The target is ubiquitin-conjugating enzyme 15 from Mesangiospermae.

Target sequence: MTSSSAPSRKALSKIACNRLQKELSEWQLNPPTGFRHKVTDNLQKWTIDVTGAPGTLYANETYQLQVEFPEHYPMEAPQVVFVSPAPSHPHIYSNGHICLDILYDSWSPAMTVNSVCISILSMLSSSPAKQRPADNDRYVKNCKNGRSPKETRWWFHDDKV

Starting minibinder: QSLKELMYKFFKRKLGEGILSMSADEFFKKQFGPFADDYDKEFVDLFKKEFRKFKKELKKALQ

Backbone model:
């Protein structure tokens, strides 16, 4: 995985650092069921294992999320993607990008990595089928041609993208 | 991208949440939830000041 074309990353603000230290402490005291965080010295990037819930299409399957925080977190949502291979789901692209509104327009500073993870697991658990979004090939091709996933708005109502 | 620019974009995204009827304190507490008391005075004062400025400009634009 080479990230030479990755977005410009700025060091976390003091506000972001303080917030993330609190979130990490709360995670360690009350880890959400089905998730394991690989603790590192880099607060700006979290790697989280997620295990599909029993009784769902993803039961006993483990996937990995990569979470990267912007300088002014939590004013902006974290970037959350699945590391390859991503689960096959109508709202998860094959490149790991996640079509979930709380990661974009519905983000709130009250939300946490914990609450985002729980929402992602809920999304997985509610799926009736293991399939990619209808526009998967077009979307992934556009990302390789230099378009950012955050520049492409996803519409979650009426199956609009 | 400056913090003030991010605050402005954030306020624009929240237009549909009845922001004209909220005080800056009410809006801050709503948006930051259980973390509202964890921010230093400088950040909170800036956020509230920029929110009040945004509301004043919005009210003027709606006249």
């Amino acid at each position: 995985m080479t990230s030479s074309s990755a977005p410009s990353r700025k060091a976390l603000s003091k506000i972001a650092c303080n917030r993330l230290q609190k979130e990490l402490s709360e995670w360690q005291l009350n880890p959400p069921t089905g998730f394991r965080h690989k603790v590192t010295d880099n607060l700006q990037k979290w790697t989280i294992d997620v295990t599909g819930a029993p009784g769902t299409l993803y039961a006993n399957e483990t996937y990995q999320l990569q979470v990267e925080f912007p300088e002014h977190y939590p004013m902006e949502a974290p970037q959350v993607v699945f590391v390859s291979p991503a689960p096959s789901h109508p709202h998860i692209y094959s490149n790991g990008h996640i079509c979930l509104d709380i990661l974009y327009d519905s983000w709130s500073p009250a939300m946490t990595v914990n609450s985002v993870c729980i929402s992602i697991l809920s999304m997985l658990s509610s799926s009736p089928a293991k399939q990619r979004p209808a526009d998967n090939d077009r979307y992934v091709k556009n990302c390789k041609n230099g378009r950012s996933p955050k520049e492409t708005r996803w519409w979650f109502h009426d199956d609009k993208v | 991208q400056s913090l003030k620019e991010l605050m402005y974009k954030f306020f624009k995204r929240k237009l549909g949440e009845g922001i004209l009827s909220m005080s800056a304190d009410e809006f801050f507490k709503k948006q930051f939830g259980p973390f509202a008391d964890d921010y230093d005075k400088e950040f909170v004062d800036l956020f509230k000041k920029e929110f009040r400025k945004f509301k004043k400009e919005l009210k003027k634009a709606l006249q």

All structures and outcomes here are computed predictions of the binding interface, not measurements.

Variant Leu3Arg/Phe32Leu/Phe43Tyr is predicted to be roughly affinity-preserving. Binder position 3 lets go of target His72. Leu32 and Tyr43 still rest on target Pro109 and Ile15, respectively, but both lose target Met75. Binder Leu6 now reaches that methionine and binder Arg13 hydrogen-bonds to its backbone, which may compensate. The starting design remains the parent, the design on which the next edits are made.

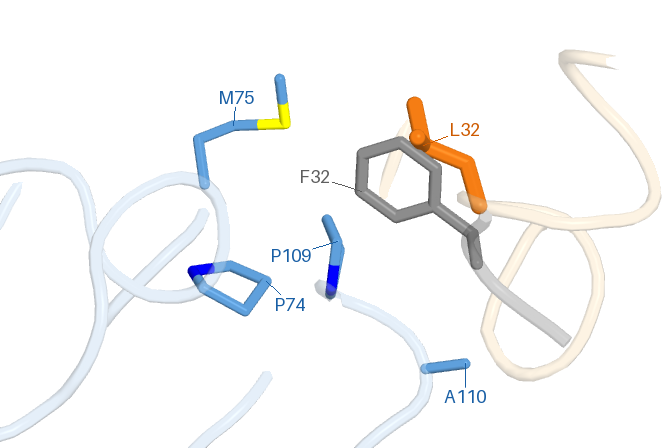
Phe32Leu near target Met75 and Pro109, with the old side chain in gray, the new one in orange and target residues in blue. Throughout, dashed lines are the polar contacts of just the one model drawn; the text goes by what most predictions agree on, which may be fewer bonds.

Carrying Gln1Asp/Asp38Gln/Phe47Ile, the binder is expected to attach less firmly. Neutral Gln38 still lies against target Lys22 but cannot form the aspartate's salt bridge, and the smaller Ile47 only grazes target Met75. Position 1 is marginal either way. The binder also shifts, breaking the hydrogen bonds from its Lys14 and Gln31 to the target's 107–110 loop. The edits are dropped.

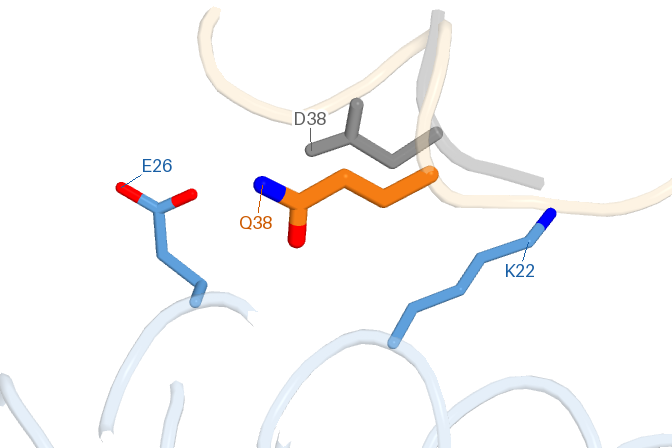
Asp38Gln beside target Lys22 and Glu26, with the old binder laid onto the new pose.

The binder with Leu6Ile/Phe43His/Phe47Glu should, by prediction, bind far less avidly than the parent. It has no reliable modelled placement, so its contacts are unknown. In the parent, Phe43 and Phe47 of the binder's third helix cover target Met75, and Phe43 also meets target Ile15. Polar replacements plausibly suit this greasy surface poorly. The parent stays.

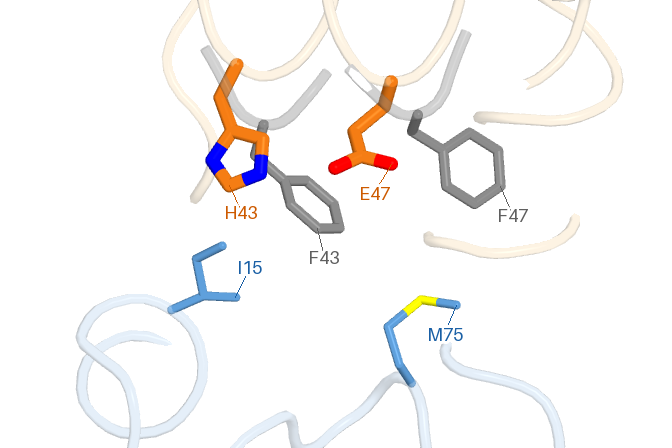
Phe43His and Phe47Glu near target Ile15 and Met75, with the variant laid onto the parent's pose.

For the Leu6His/Arg13His/Phe47Trp variant, the predicted affinity declines steeply. His6, in the binder's first helix, keeps the contacts with target His72 and Glu76 and adds a hydrogen bond to the latter, while position 13 stays peripheral. The bulky Trp47, however, hardly reaches target Met75, and binder Phe43 loses it too. The new hydrogen bond may be poor payment for that nonpolar contact. The variant is set aside.

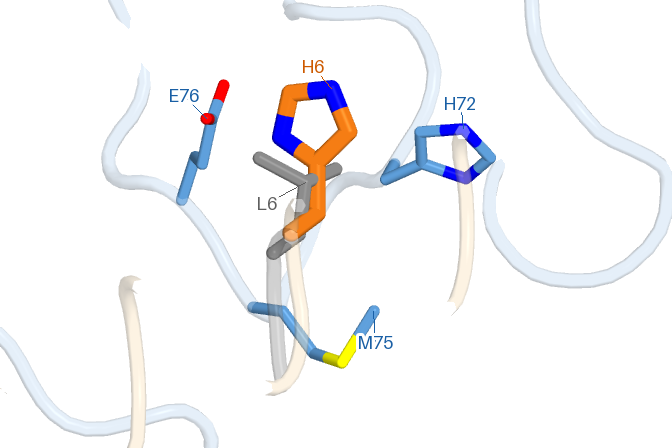
Leu6His with target His72, Met75 and Glu76.

Variant Phe10Ile/Arg13His/Phe35Arg is computed to be strongly affinity-lowering. Binder Phe10 spans target Met75 and Pro109, whereas Ile10 reaches only the methionine. In the binder's loop, Arg35 gains a salt bridge to target Glu26 but brings its positive charge close to target Arg19. Binder Lys14 also loses its hydrogen bond to the backbone of target Trp107. Lost packing and repulsion could both contribute, and the parent is kept.

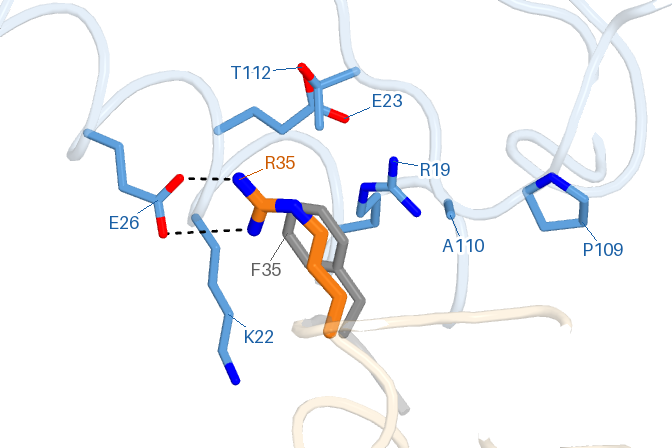
Phe35Arg among target Arg19, Lys22, Glu26 and Thr112.

Carrying Leu6Met/Gln31Glu/Phe32Trp, the binder is predicted to attach with about equal firmness. Met6 keeps the leucine's partners. In the binder's second helix, Glu31 preserves the main-chain hydrogen bonds to target Ser108 and Ala110 and adds a side-chain bond to Ser108. Trp32 extends the aromatic contact from target Met75 and Pro109 to Pro74. The additions bring no clear net gain, so the parent is unchanged.

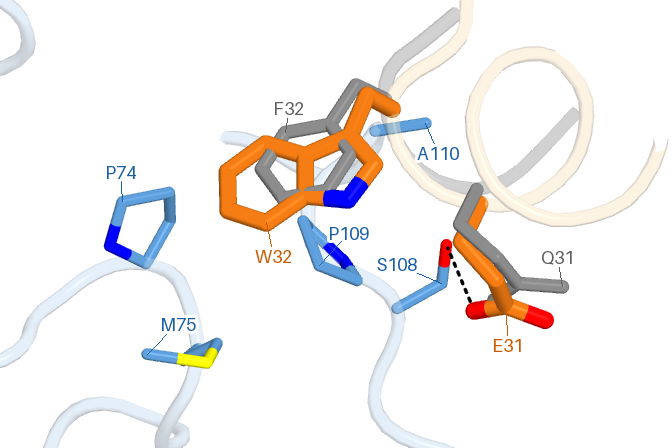
Phe32Trp and Gln31Glu with target Pro74, Met75, Ser108, Pro109 and Ala110.

The binder with Lys14Arg/Phe32Leu/Phe47Met is expected to bind much less avidly than the parent. Arg14 keeps the charge but not the hydrogen bond to target Trp107. Met47 still touches target Met75, but the binder moves, Leu32 ends up against target Ala110, and binder Gln31 loses its main-chain bonds. Because Phe32Leu was tolerated in the first trial, the other edits or the combination are likelier causes. None is retained.

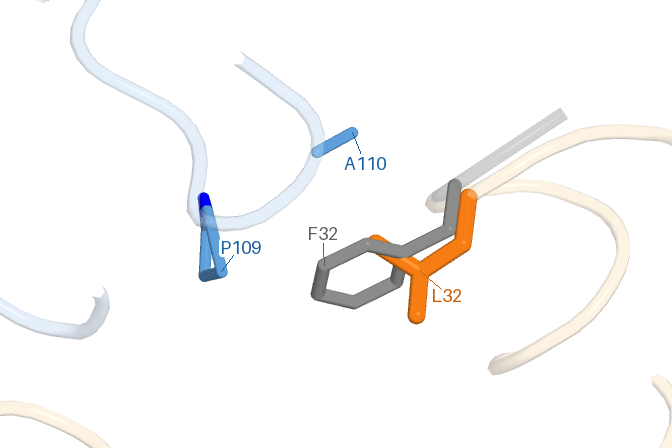
Phe32Leu near target Pro109 and Ala110, with the old binder laid onto the new pose.

For the Leu6Arg/Phe10Asp/Lys14Arg variant, the computed affinity falls sharply. Arg6 forms a salt bridge with target Glu76 but leaves target His72. Asp10 loses target Pro109 and sets a carboxylate against target Met75, probably a costly place for a charge that prefers water. This time Arg14 keeps the bond to target Trp107, so preserving that bond is not sufficient. The parent stands.

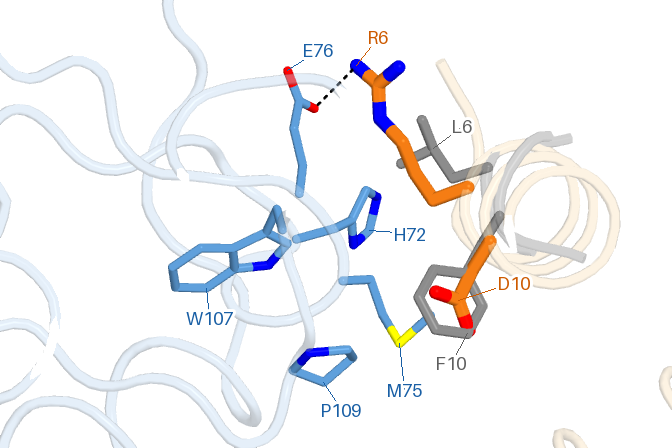
Leu6Arg and Phe10Asp with target His72, Met75, Glu76 and Pro109.

Variant Gln1Met/Leu6Ala/Asp38Phe is predicted to be affinity-enhancing. Phe38 gives up the salt bridge to target Lys22 and lies across Asn18, Arg19 and Lys22 of the target helix. Long charged side chains have nonpolar stems, which may explain why a ring suits this polar-looking patch. The small Ala6 retains target His72, the backbone of Met1 hydrogen-bonds to that histidine, and binder Met7 reaches target Met75. The edits share the credit, and this variant becomes the parent.

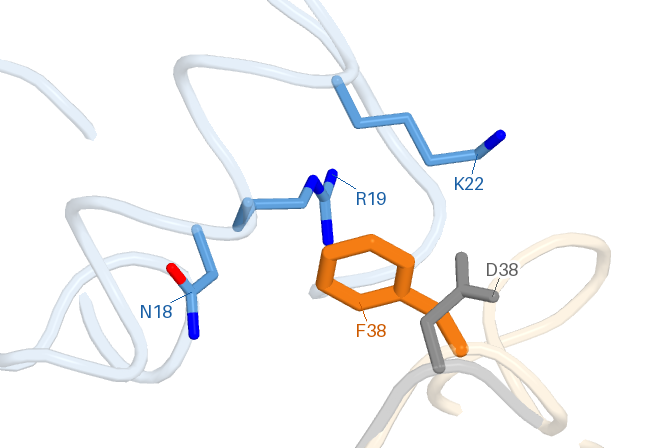
Asp38Phe against target Asn18, Arg19 and Lys22.

Carrying Met1Gly/Leu3Ile/Phe38Leu, the binder is modelled to attach less firmly. Gly1 keeps the backbone hydrogen bond to target His72, which needs no side chain, and Ile3 still leans on that residue. The visible loss is at Leu38, which touches target Arg19 but no longer Asn18 or Lys22. This suggests that the ring's breadth matters beyond hydrophobicity alone. The edits are discarded.

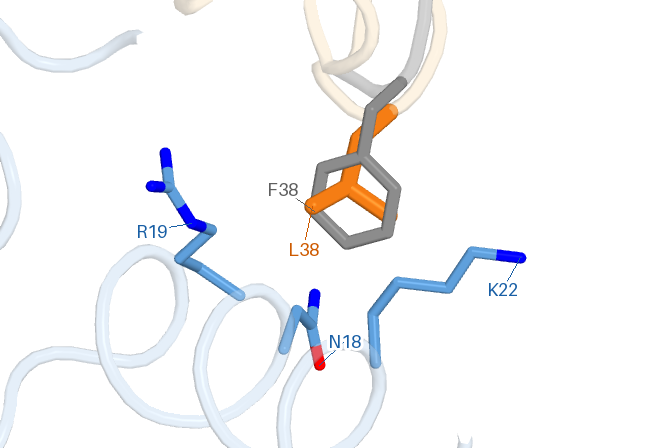
Phe38Leu beside target Asn18, Arg19 and Lys22.

The binder with Ser2Thr/Tyr8Lys/Phe35Leu is expected to bind more avidly than the parent. Thr2, like the serine, only brushes target His72, and position 8 makes no lasting contact before or after. Leu35 trades target Arg19 and Thr112 for Lys22 and Ala110, perhaps fitting better between the target's helix and loop, though the contacts do not clearly explain the gain. All three edits pass into the new parent.

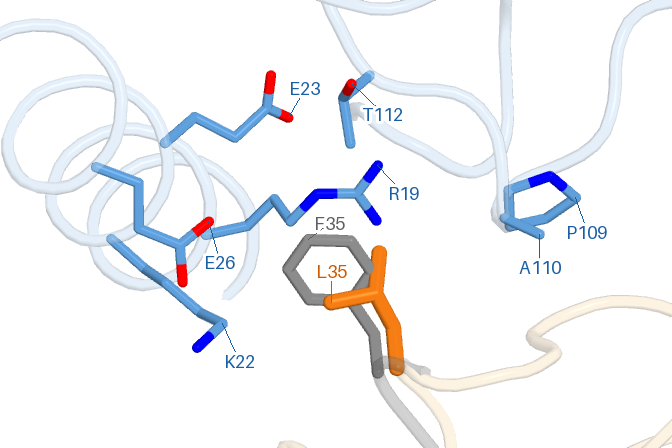
Phe35Leu among target Arg19, Lys22, Ala110 and Thr112.

For the Thr2Gln/Phe32Glu/Phe43Lys variant, the predicted affinity drops heavily. No dependable bound arrangement emerges. In the parent, binder Phe32 rests on target Pro109 and binder Phe43 on target Ile15. Charging both positions probably spoils these nonpolar contacts and may disturb the binder's own core. The parent is retained.

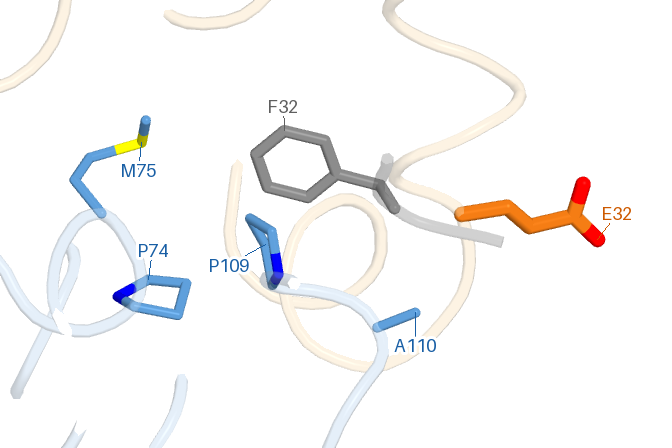
Phe32Glu near target Met75 and Pro109, with the variant laid onto the parent's pose.

Variant Ala6Asp/Phe10Tyr/Leu35Pro is computed to be severely affinity-lowering. Asp6 puts a negative charge beside target Glu76, and the salt bridge from binder Lys9 to that glutamate disappears. Tyr10 still covers target Met75 and Pro109, but Pro35 loses the leucine's contacts. The binder shifts, and the bonds from its Lys14 and Gln31 to target Trp107 and Ser108 break. Repulsion and a reshaped binder loop are plausible causes. The edits go no further.

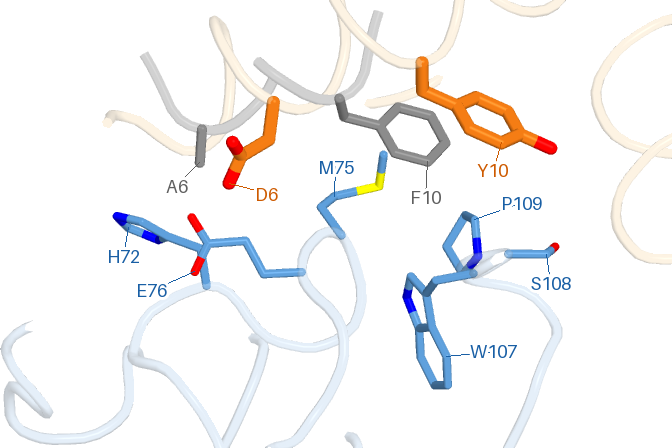
Phe10Tyr and Ala6Asp with target His72, Met75, Glu76 and Pro109.

Carrying Leu15Ile/Asp40Pro/Lys59Arg, the binder is predicted to attach more firmly. Binder positions 15 and 59 make no sustained target contact in either form. Pro40, unlike the aspartate, settles against target Ile15, while binder Tyr39 gains target Pro74 and binder Met7 regains target Met75. Proline offers a nonpolar ring and may also steady the loop, although its effect is not isolated. This variant is the new parent.

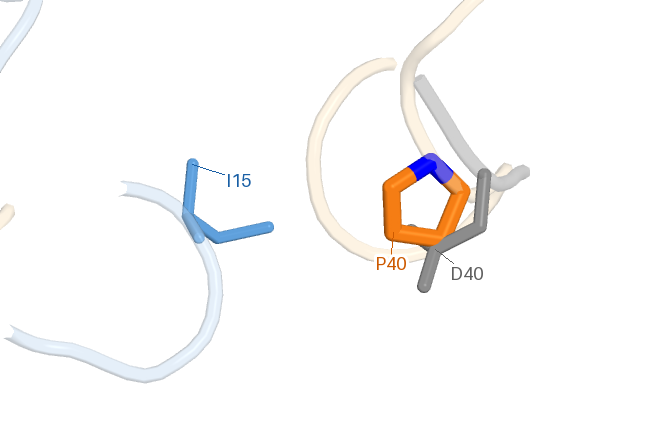
Asp40Pro next to target Ile15.

The binder with Ala6Lys/Gln31Tyr/Pro34Asn should, by prediction, bind far less avidly than the parent. Its position on the target is too uncertain to read contacts from. Lys6 places a long, charged chain where alanine meets target His72, and removing binder Pro34 may loosen the loop just after Gln31, whose backbone holds target Ser108 and Ala110. The parent stays.

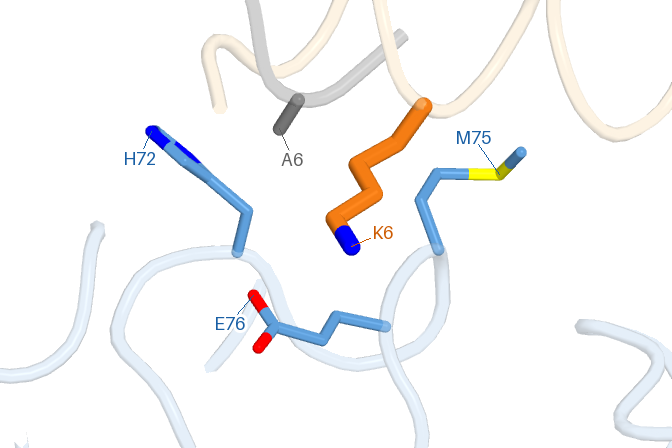
Ala6Lys near target His72, Met75 and Glu76.

For the Lys9Trp/Gln31Ala/Phe43Met variant, the modelled affinity declines greatly. Ala31 keeps the main-chain hydrogen bonds, and Met43 still touches target Ile15. Trp9, however, forfeits the salt bridge to target Glu76 and finds no replacement. Binder Ala6 and Lys14 also lose target His72 and Trp107, respectively, suggesting a looser hold along the first helix. The variant is not kept.

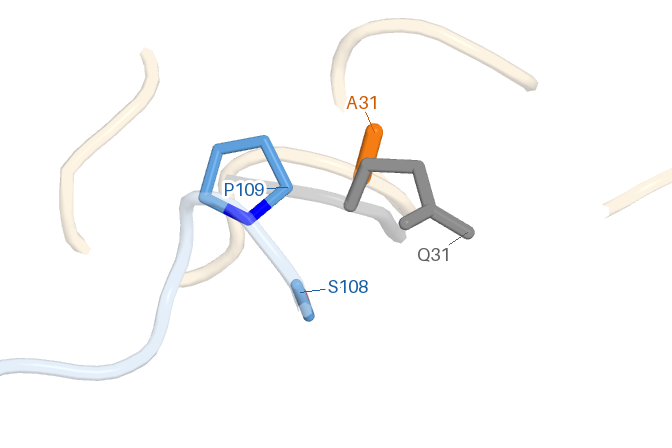
Gln31Ala beside target Ser108 and Pro109.

Variant Ala6Val/Lys14Asp/Phe32Val is predicted to be strongly affinity-lowering. No trustworthy complex results, so explanations rest on the parent. Asp14 cannot donate the lysine's hydrogen bond to the backbone of target Trp107, and Val32 may be too short to cover target Pro109. Valine also favors a helix less than the alanine at binder position 6 does. The parent is unchanged.

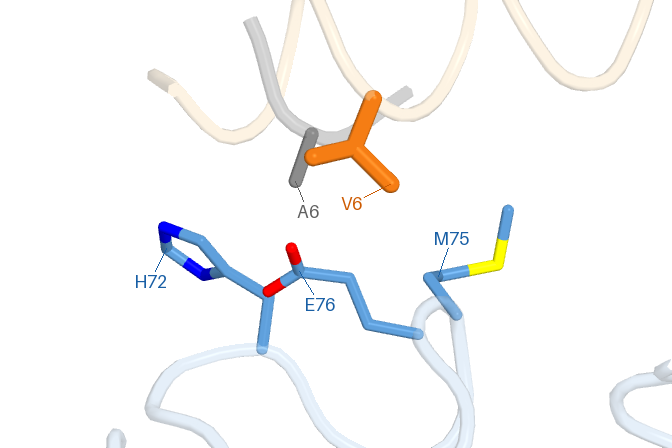
Ala6Val near target His72, Met75 and Glu76.

The best design overall is therefore the parent from the fourteenth trial, carrying Gln1Met/Ser2Thr/Leu6Ala/Tyr8Lys/Leu15Ile/Phe35Leu/Asp38Phe/Asp40Pro/Lys59Arg. Its interface is confidently modelled, and it is predicted to bind far better than the starting design.

Final sequence: MTLKEAMKKFFKRKIGEGILSMSADEFFKKQFGPLADFYPKEFVDLFKKEFRKFKKELRKALQ

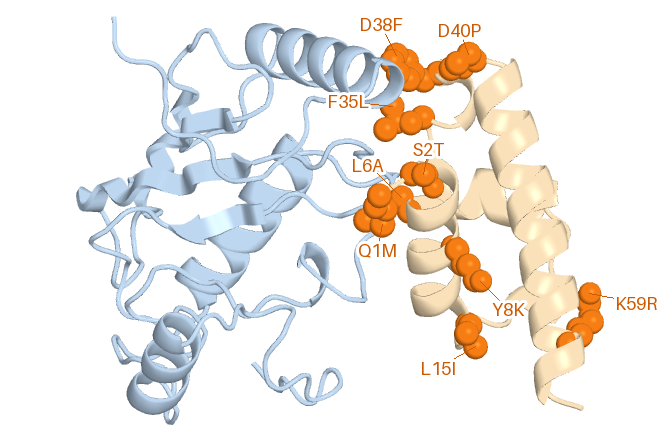
The final complex, with the target in pale blue, the binder in pale orange and side chains that differ from the start as orange spheres.

Against this target, the predictions favor nonpolar cover for Met75, Pro109 and Ile15, supplied by binder Met7 and the phenylalanines at 10, 32, 43 and 47. Every variant that replaces Phe10 or Phe47 fares worse, whereas Trp32, Tyr43 and, in one combination, Leu32 are tolerated. Facing the target helix, the favored binder loop has leucine at 35, a broad ring at 38 across Asn18, Arg19 and Lys22, tyrosine at 39 hydrogen-bonding to Arg19, and proline at 40 against Ile15.

The favored polar anchors are binder Lys9 paired with target Glu76, binder Lys14 bonded to the backbone of target Trp107, and the main chain of binder residue 31 bonded to target Ser108 and Ala110. Near target His72, the binder's N-terminal backbone supplies hydrogen bonds, and position 6 does best in designs with alanine, with leucine and methionine also accommodated.

The predictions disfavor charges on the nonpolar patch, like charges beside target Arg19 or Glu76, proline at binder position 35, and new polar bonds gained at the expense of packing. Since edits always come in groups, these preferences are inferences from combinations rather than separate effects of single residues.